# Substitutions in a nanobody against a bacterial histidine kinase

The target is a bacterial histidine kinase, possibly a single domain of it. The site lies mainly on helices and nearby loops.

Target sequence: MKGRLLIVEDEPGIRNLLAQLFRAEGYETDVAVDGEEAIVYLQEAVYDLLLMDVNMPGRTGIEVLRHQDRIGRRVRTILMTALGEKEAMEEAKRLGVVAFFGKPFDIFELKKEVTVQISHDVSG

Starting nanobody (VHH) sequence: QVQLQESGGGLVQAGGSLRLSCAASERSLRILGMGWYRQAPGKEREFVATIDYLGETYYADSVKGRFTISRDNAKNTVYLQMNSLKPEDTAVYYCAAMAILGGRIERYWGQGTQVTVSS

Predicted complex (target, then binder):
Amino acid sequence: MKGRLLIVEDEPGIRNLLAQLFRAEGYETDVAVDGEEAIVYLQEAVYDLLLMDVNMPGRTGIEVLRHQDRIGRRVRTILMTALGEKEAMEEAKRLGVVAFFGKPFDIFELKKEVTVQISHDVSG
Amino acid sequence: QVQLQESGGGLVQAGGSLRLSCAASERSLRILGMGWYRQAPGKEREFVATIDYLGETYYADSVKGRFTISRDNAKNTVYLQMNSLKPEDTAVYYCAAMAILGGRIERYWGQGTQVTVSS
């Protein structure tokens, strides 16, 4: 088993592309369309890595991470965000974010980063 | 199929209060989260509040401090206490429930209950 991913993205084209990409790479991959679905998946399974958009209707990606932190269930996260606010990025890092990818992002670089973060997590 | 029964809607003066309730009547589904959404005429359905299976709550900014969501796990019932109501709270309020079906999350909707806040 190469690892288990949760992808959280409200844009259907991006969500489907990412799911197809990482399933083809051999990852067990679930997808959520918003922060509320993400939280439900996170309560039902353990994920090695979360790929999450920040800007979503309702609960944002940061608010998902705050929720998980409050209940003691932080998860290593790559945020897909265009925001450059230093305060928000520092909070994100405290909440378990290990990388940021602005939109538009390079699919090859994202795939490479997921490989790094999964390998780093396994090796400790 | 999940059936969600909402109650408690109605007409109220600005500054008043209403309490909505919603019960899930489907016995075969595991409910993992419940919440409330609303839709004003000509607008898209918008998030209001949720409560997850651990009891953690989340609210839209527009209702924080005025609305309180709560849950009775034994009855698969969620409540929304709405205080200090404003005319902009006028909408059809929909109960929503999320459950796992066939390994996927499915979101189920109630029929809606009208809340009208007169100025």

All structures and binding effects here are model predictions, and experiments might show otherwise. Numbering is sequential along each chain rather than by an antibody scheme. Each variant is made from and compared with the incumbent, the best binder so far, and its substitutions carry forward only where stated.

## p.Arg30His, p.Thr50Ser and p.Arg107Phe

With these substitutions, the binder is predicted to rank far below the incumbent. Originally, Arg30 in CDR1 and Arg107 in CDR3 form salt bridges with target Glu44 and Asp34, respectively, while Thr50 in CDR2 hydrogen-bonds to target Glu36 and Arg59. The variant cannot be placed reliably. Lost charge pairing is a plausible cause, though no substitution is isolated.

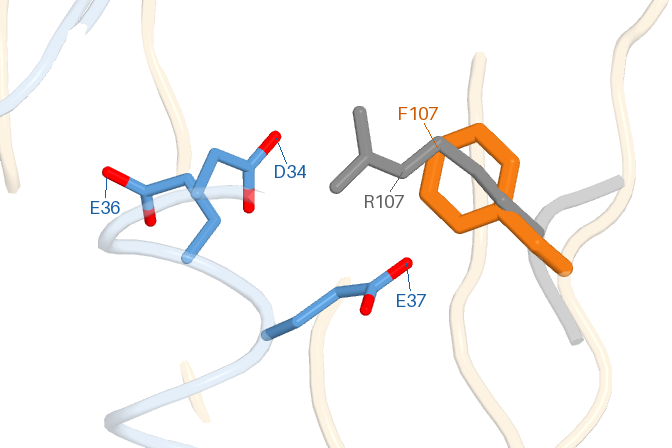
Binder p.Arg107Phe is overlaid on the earlier pose, with the old side chain gray, the new one orange and target Asp34, Glu36 and Glu37 blue. Only one of the repeated predictions is pictured each time, with dashes for its possible hydrogen bonds; some don't hold up in repeat predictions, and the text doesn't count them.

## p.Arg104Tyr

The p.Arg104Tyr variant shows reduced predicted binding. Arg104 in CDR3 only grazes target Tyr41, and the variant's binding geometry is uncertain, so the contacts do not explain the loss.

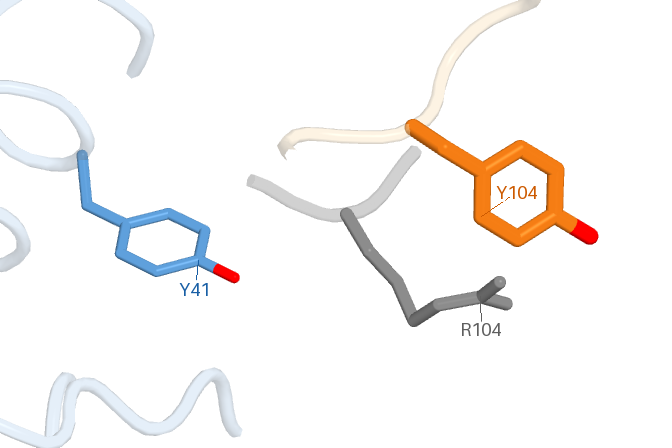
Binder p.Arg104Tyr is overlaid on the earlier pose beside target Tyr41.

## p.Tyr53Ser, p.Ile105Val and p.Arg107Asn

Introduced together, these substitutions are a large setback for modelled binding. In the incumbent, Tyr53 in CDR2 rests against target Gln43, and Ile105 in CDR3 against target Glu37, Val40 and Tyr41. No dependable arrangement emerges for the variant. Neutral asparagine cannot reproduce the Arg107 salt bridge to target Asp34, which may contribute.

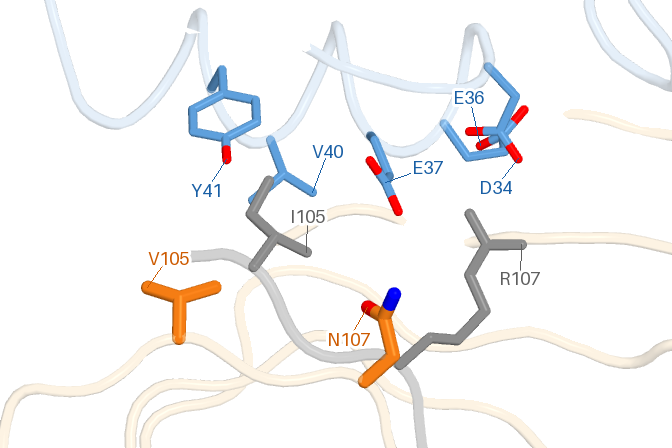
Binder p.Arg107Asn and p.Ile105Val are overlaid on the earlier pose near target Asp34, Glu37, Val40 and Tyr41.

## p.Leu32Val, p.Gly33Ile and p.Tyr58Asn

In this binder, the combination boosts predicted binding, and all three substitutions carry forward. In CDR1, Ile33 lies against target Glu36, Ile39 and Val40, where glycine had no steady contact. Val32 keeps leucine's contacts with target Val40 and Glu44 and adds Gln43.

In CDR2, Asn58 stays against target Arg59 but trades tyrosine's packing and hydrogen bond with Glu63 for a hydrogen bond to Glu36. Elsewhere, binder Ile100 reaches target Tyr41, and binder Tyr53 leaves target Gln43. Added nonpolar burial may drive the gain, but this variant cannot apportion credit.

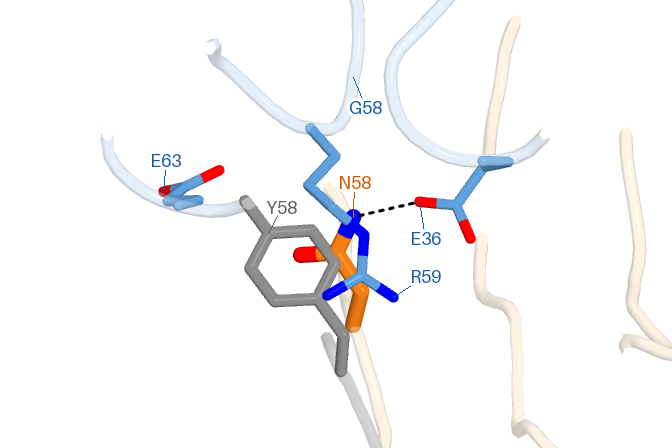
Binder p.Tyr58Asn appears with target Glu36, Gly58, Arg59 and Glu63.

## p.Asp52Tyr

The computed effect of p.Asp52Tyr on binding is strongly detrimental. Asp52 in CDR2 hydrogen-bonds to target Gln43 and His67, whereas the tyrosine variant has no trustworthy placement. A bulky ring probably cannot match the short carboxylate's bonding geometry.

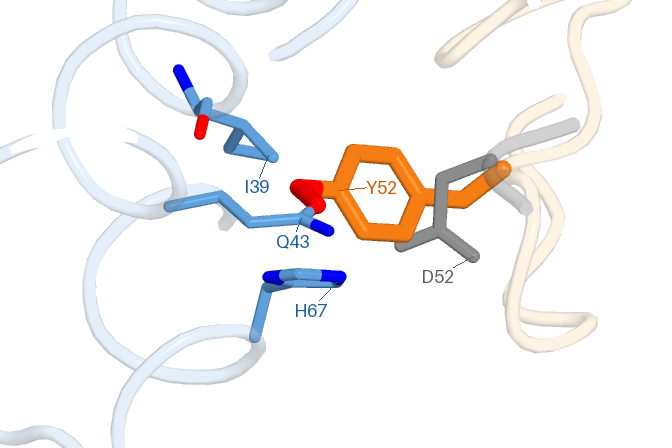
Binder p.Asp52Tyr appears with target Ile39, Gln43 and His67.

## p.Ile100Asn

The predicted affinity of the p.Ile100Asn variant comes out behind the incumbent's. Ile100 in CDR3 spans target Val40, Tyr41 and Glu44, but asparagine retains only Glu44. A polar amide seems a poor cover for the nonpolar valine and the aromatic ring.

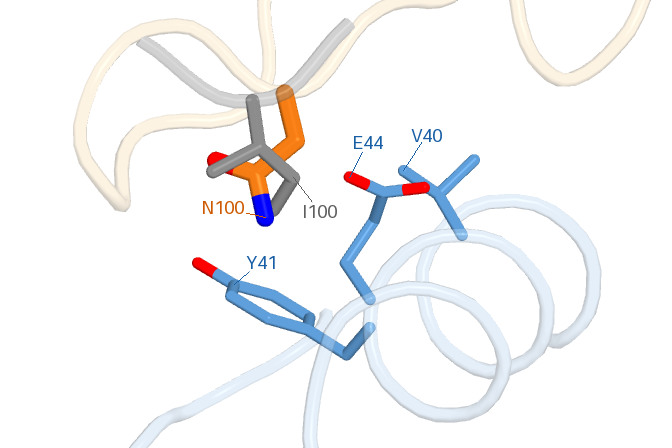
Binder p.Ile100Asn appears with target Val40, Tyr41 and Glu44.

## p.Ile105Val

With p.Ile105Val alone, the binder is predicted to rank above the incumbent, which it replaces. Valine preserves the packing against target Glu37, Val40 and Tyr41 and gains a backbone hydrogen bond to Tyr41. The shorter side chain may let CDR3 settle closer. Its earlier appearance in a losing combination shows how little a group reveals about each member.

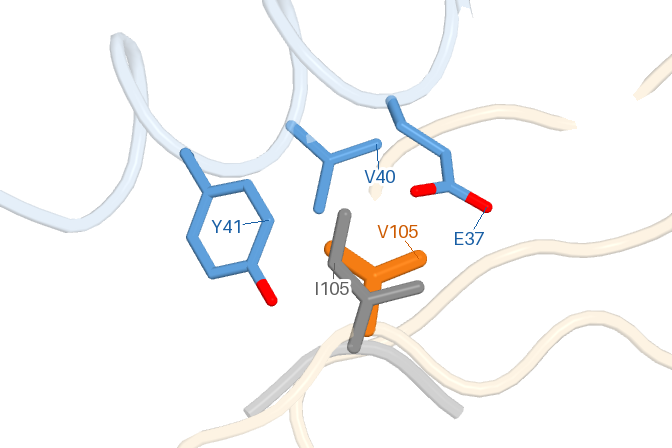
Binder p.Ile105Val appears with target Glu37, Val40 and Tyr41.

## p.Arg107Gln

The p.Arg107Gln variant shows greatly reduced modelled binding. The incumbent's Arg107 forms salt bridges with target Asp34 and Glu37, while glutamine makes no lasting contact. Polarity alone appears insufficient: this acidic patch probably needs arginine's charge and reach.

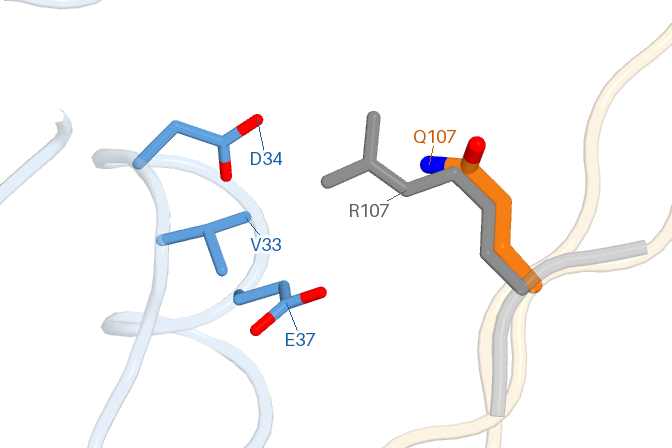
Binder p.Arg107Gln appears with target Val33, Asp34 and Glu37.

## p.Val32Asn, p.Ile33Asn and p.Asp52Leu

Together, these substitutions are a setback for predicted binding. Both asparagines still touch target Val40, with Asn32 hydrogen-bonding to target Glu44 and Asn33 to target Glu36, but their predecessors' broader packing is gone. Leu52 lies against target Ile39 and His67 without aspartate's hydrogen bonds, while binder Glu56 gains one to His67. The new polar contacts apparently fail to repay these losses, perhaps because polar groups must shed water to form them.

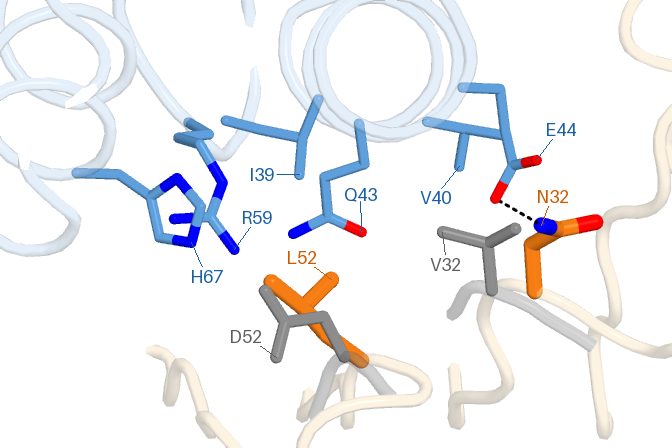
Binder p.Asp52Leu and p.Val32Asn appear with target Ile39, Val40, Gln43, Glu44 and His67.

## p.Asn58Phe

In this binder, p.Asn58Phe boosts expected binding and is retained. Phenylalanine gives up the hydrogen bond to target Glu36 but lies against Glu63 as well as Arg59, and binder framework residue Phe47 now meets target Glu36. Long charged side chains have nonpolar stems, which a broad ring may cover better than a small amide.

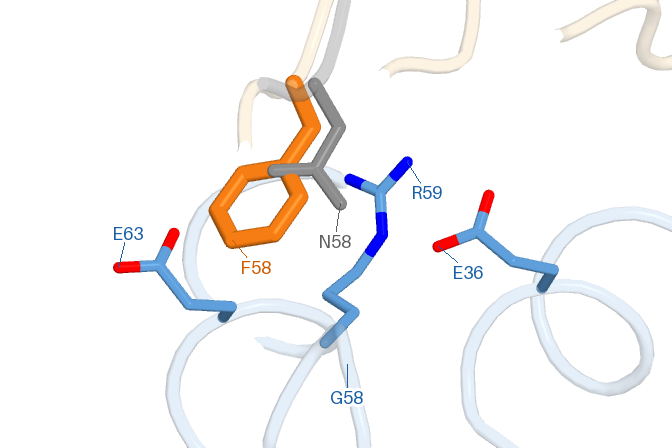
Binder p.Asn58Phe appears with target Glu36, Gly58, Arg59 and Glu63.

## p.Asp52Pro, p.Val105Leu and p.Arg107Phe

The predicted effect of this combination on binding is strongly detrimental. The variant's orientation is unresolved, leaving leucine's fit in place of Val105 unknown. Proline cannot supply aspartate's hydrogen bonds to target Gln43 and His67, nor phenylalanine the salt bridges to target Asp34 and Glu37, so either may contribute.

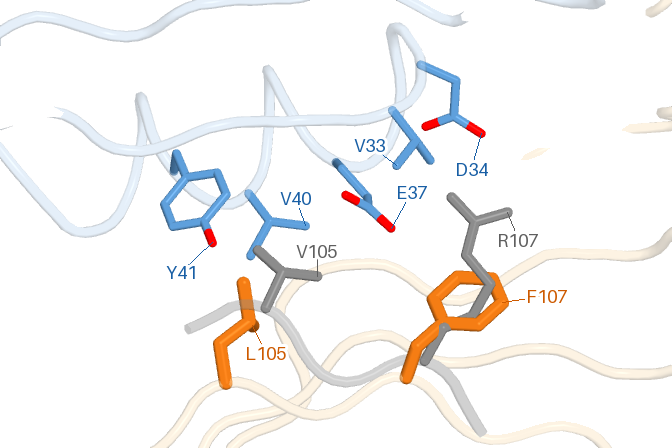
Binder p.Val105Leu and p.Arg107Phe are overlaid on the earlier pose near target Asp34, Glu37, Val40 and Tyr41.

## p.Ile33Gly

The computed affinity of the p.Ile33Gly variant falls behind the incumbent's. Reverting to glycine removes this position's packing against target Glu36, Ile39 and Val40. Binder Val32 also loses target Gln43 and Glu44, and binder Glu56 loses target Ile71, although binder Tyr53 regains Gln43. This isolates a benefit of Ile33, which may both fill space and steady its neighbours.

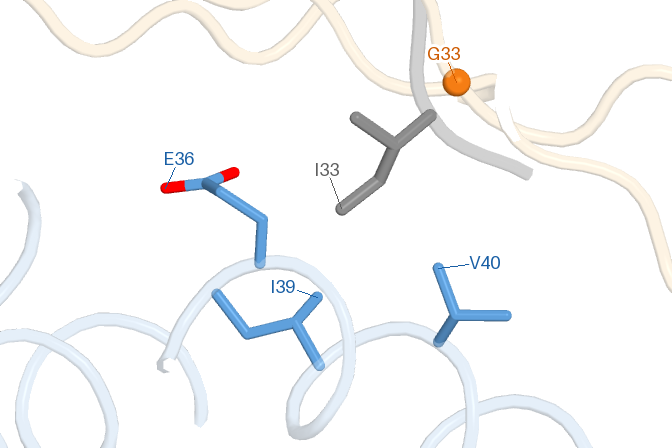
Binder p.Ile33Gly appears with target Glu36, Ile39 and Val40.

## p.Glu56Tyr

With p.Glu56Tyr, the binder is predicted to rank roughly alongside the incumbent, which stays. Glu56 in CDR2 touches target His67 and Ile71 and forms a salt bridge with Arg70, whereas tyrosine keeps only Ile71. That bridge may be worth little, or the ring's packing may compensate.

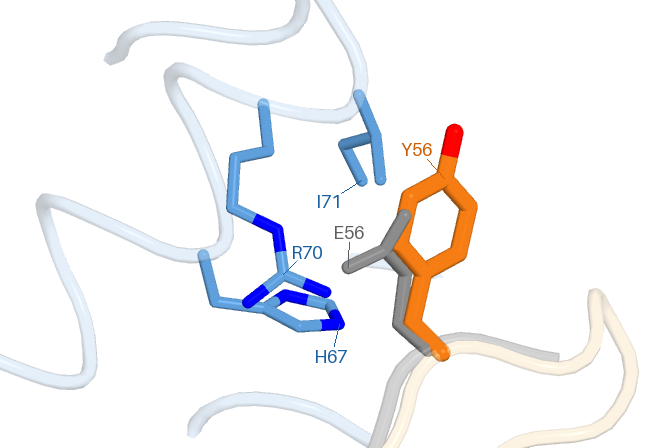
Binder p.Glu56Tyr appears with target His67, Arg70 and Ile71.

## p.Ile33Thr, p.Thr50Leu and p.Phe58Leu

This variant shows sharply reduced predicted binding. Thr33 retains only target Val40, and Leu58 only target Glu63. Leu50 still touches target Glu36 but lacks the hydroxyl for hydrogen bonds to Glu36 and Arg59. Binder Val32 and Phe47 also lose target Gln43 and Gly58, respectively. Thinner packing and lost hydrogen bonds may share the blame.

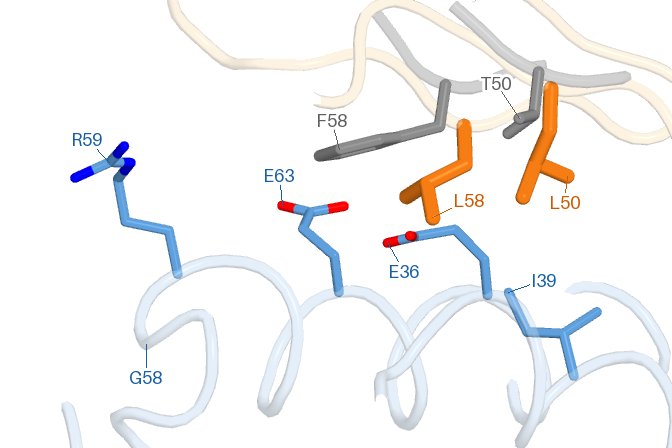
Binder p.Phe58Leu and p.Thr50Leu appear with target Glu36, Gly58, Arg59 and Glu63.

## p.Ile33Asp, p.Thr57Ser and p.Arg104Lys

Introduced together, these substitutions set back modelled binding. Asp33 keeps only target Val40, binder Val32 loses target Gln43, and binder Thr50 loses its hydrogen bonds to target Glu36 and Arg59. In CDR2, Ser57 drops threonine's faint contact with target Arg70, while Lys104, like arginine, merely brushes target Tyr41. Negative charge near target Glu36 is a likely cause, though it is not tested alone.

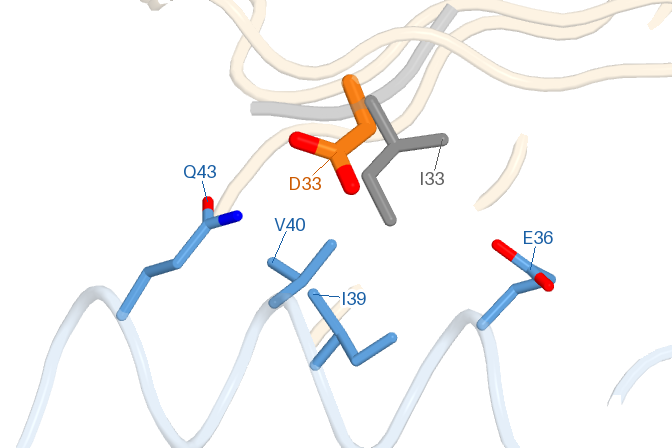
Binder p.Ile33Asp appears with target Glu36, Ile39, Val40 and Gln43.

## p.Asp52Ser, p.Thr57Glu and p.Val105Lys

In this binder, the combination greatly reduces predicted binding. Neither Ser52 nor Glu57 holds a steady contact, so aspartate's hydrogen bonds to target Gln43 and His67 disappear. Lys105 gains a salt bridge to target Glu37, against which binder Arg107 now also rests, but loses target Val40 and the backbone hydrogen bond to Tyr41. The added charge pair seems unable to offset these losses.

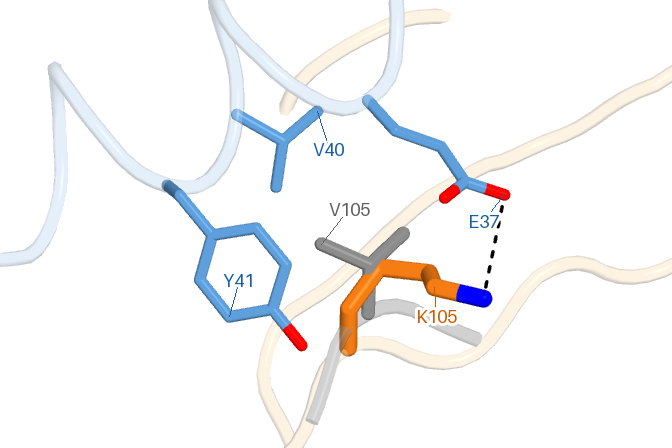
Binder p.Val105Lys appears with target Glu37, Val40 and Tyr41.

## Final design: p.Leu32Val, p.Gly33Ile, p.Tyr58Phe and p.Ile105Val

The best design overall is the incumbent established by p.Asn58Phe, and its predicted binding is far better than the starting nanobody's.

Final sequence: QVQLQESGGGLVQAGGSLRLSCAASERSLRIVIMGWYRQAPGKEREFVATIDYLGETFYADSVKGRFTISRDNAKNTVYLQMNSLKPEDTAVYYCAAMAILGGRVERYWGQGTQVTVSS

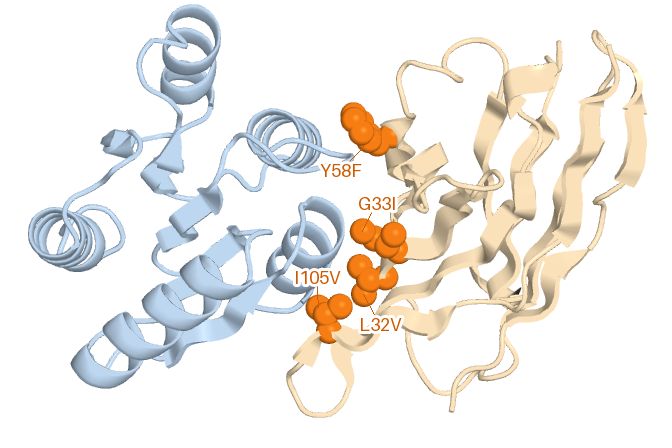
The final complex shows the target in pale blue and the binder in pale orange, with side chains that differ from the start as orange spheres.

## What this target wants from a binder

The predictions favor nonpolar cover around target Val40, supplied by binder Val32, Ile33, Met98, Ile100 and Val105. Single substitutions support isoleucine at binder positions 33 and 100, compact valine at 105, and phenylalanine over asparagine at 58, facing target Arg59 and Glu63.

Around this patch, they favor binder Arg107 paired with target Asp34 and Glu37, and short, hydrogen-bonding Asp52 facing target Gln43 and His67. Binder Arg30 and Thr50 add polar contacts whose individual worth is untested. Binder position 56 tolerates tyrosine, whereas 104 fares worse with it despite minimal contact.

In the binder, the predictions argue against neutralizing position 107, placing a bulky ring at 52, emptying 33, or trading nonpolar packing near target Val40 for polar or charged side chains, even when these form new hydrogen bonds or salt bridges.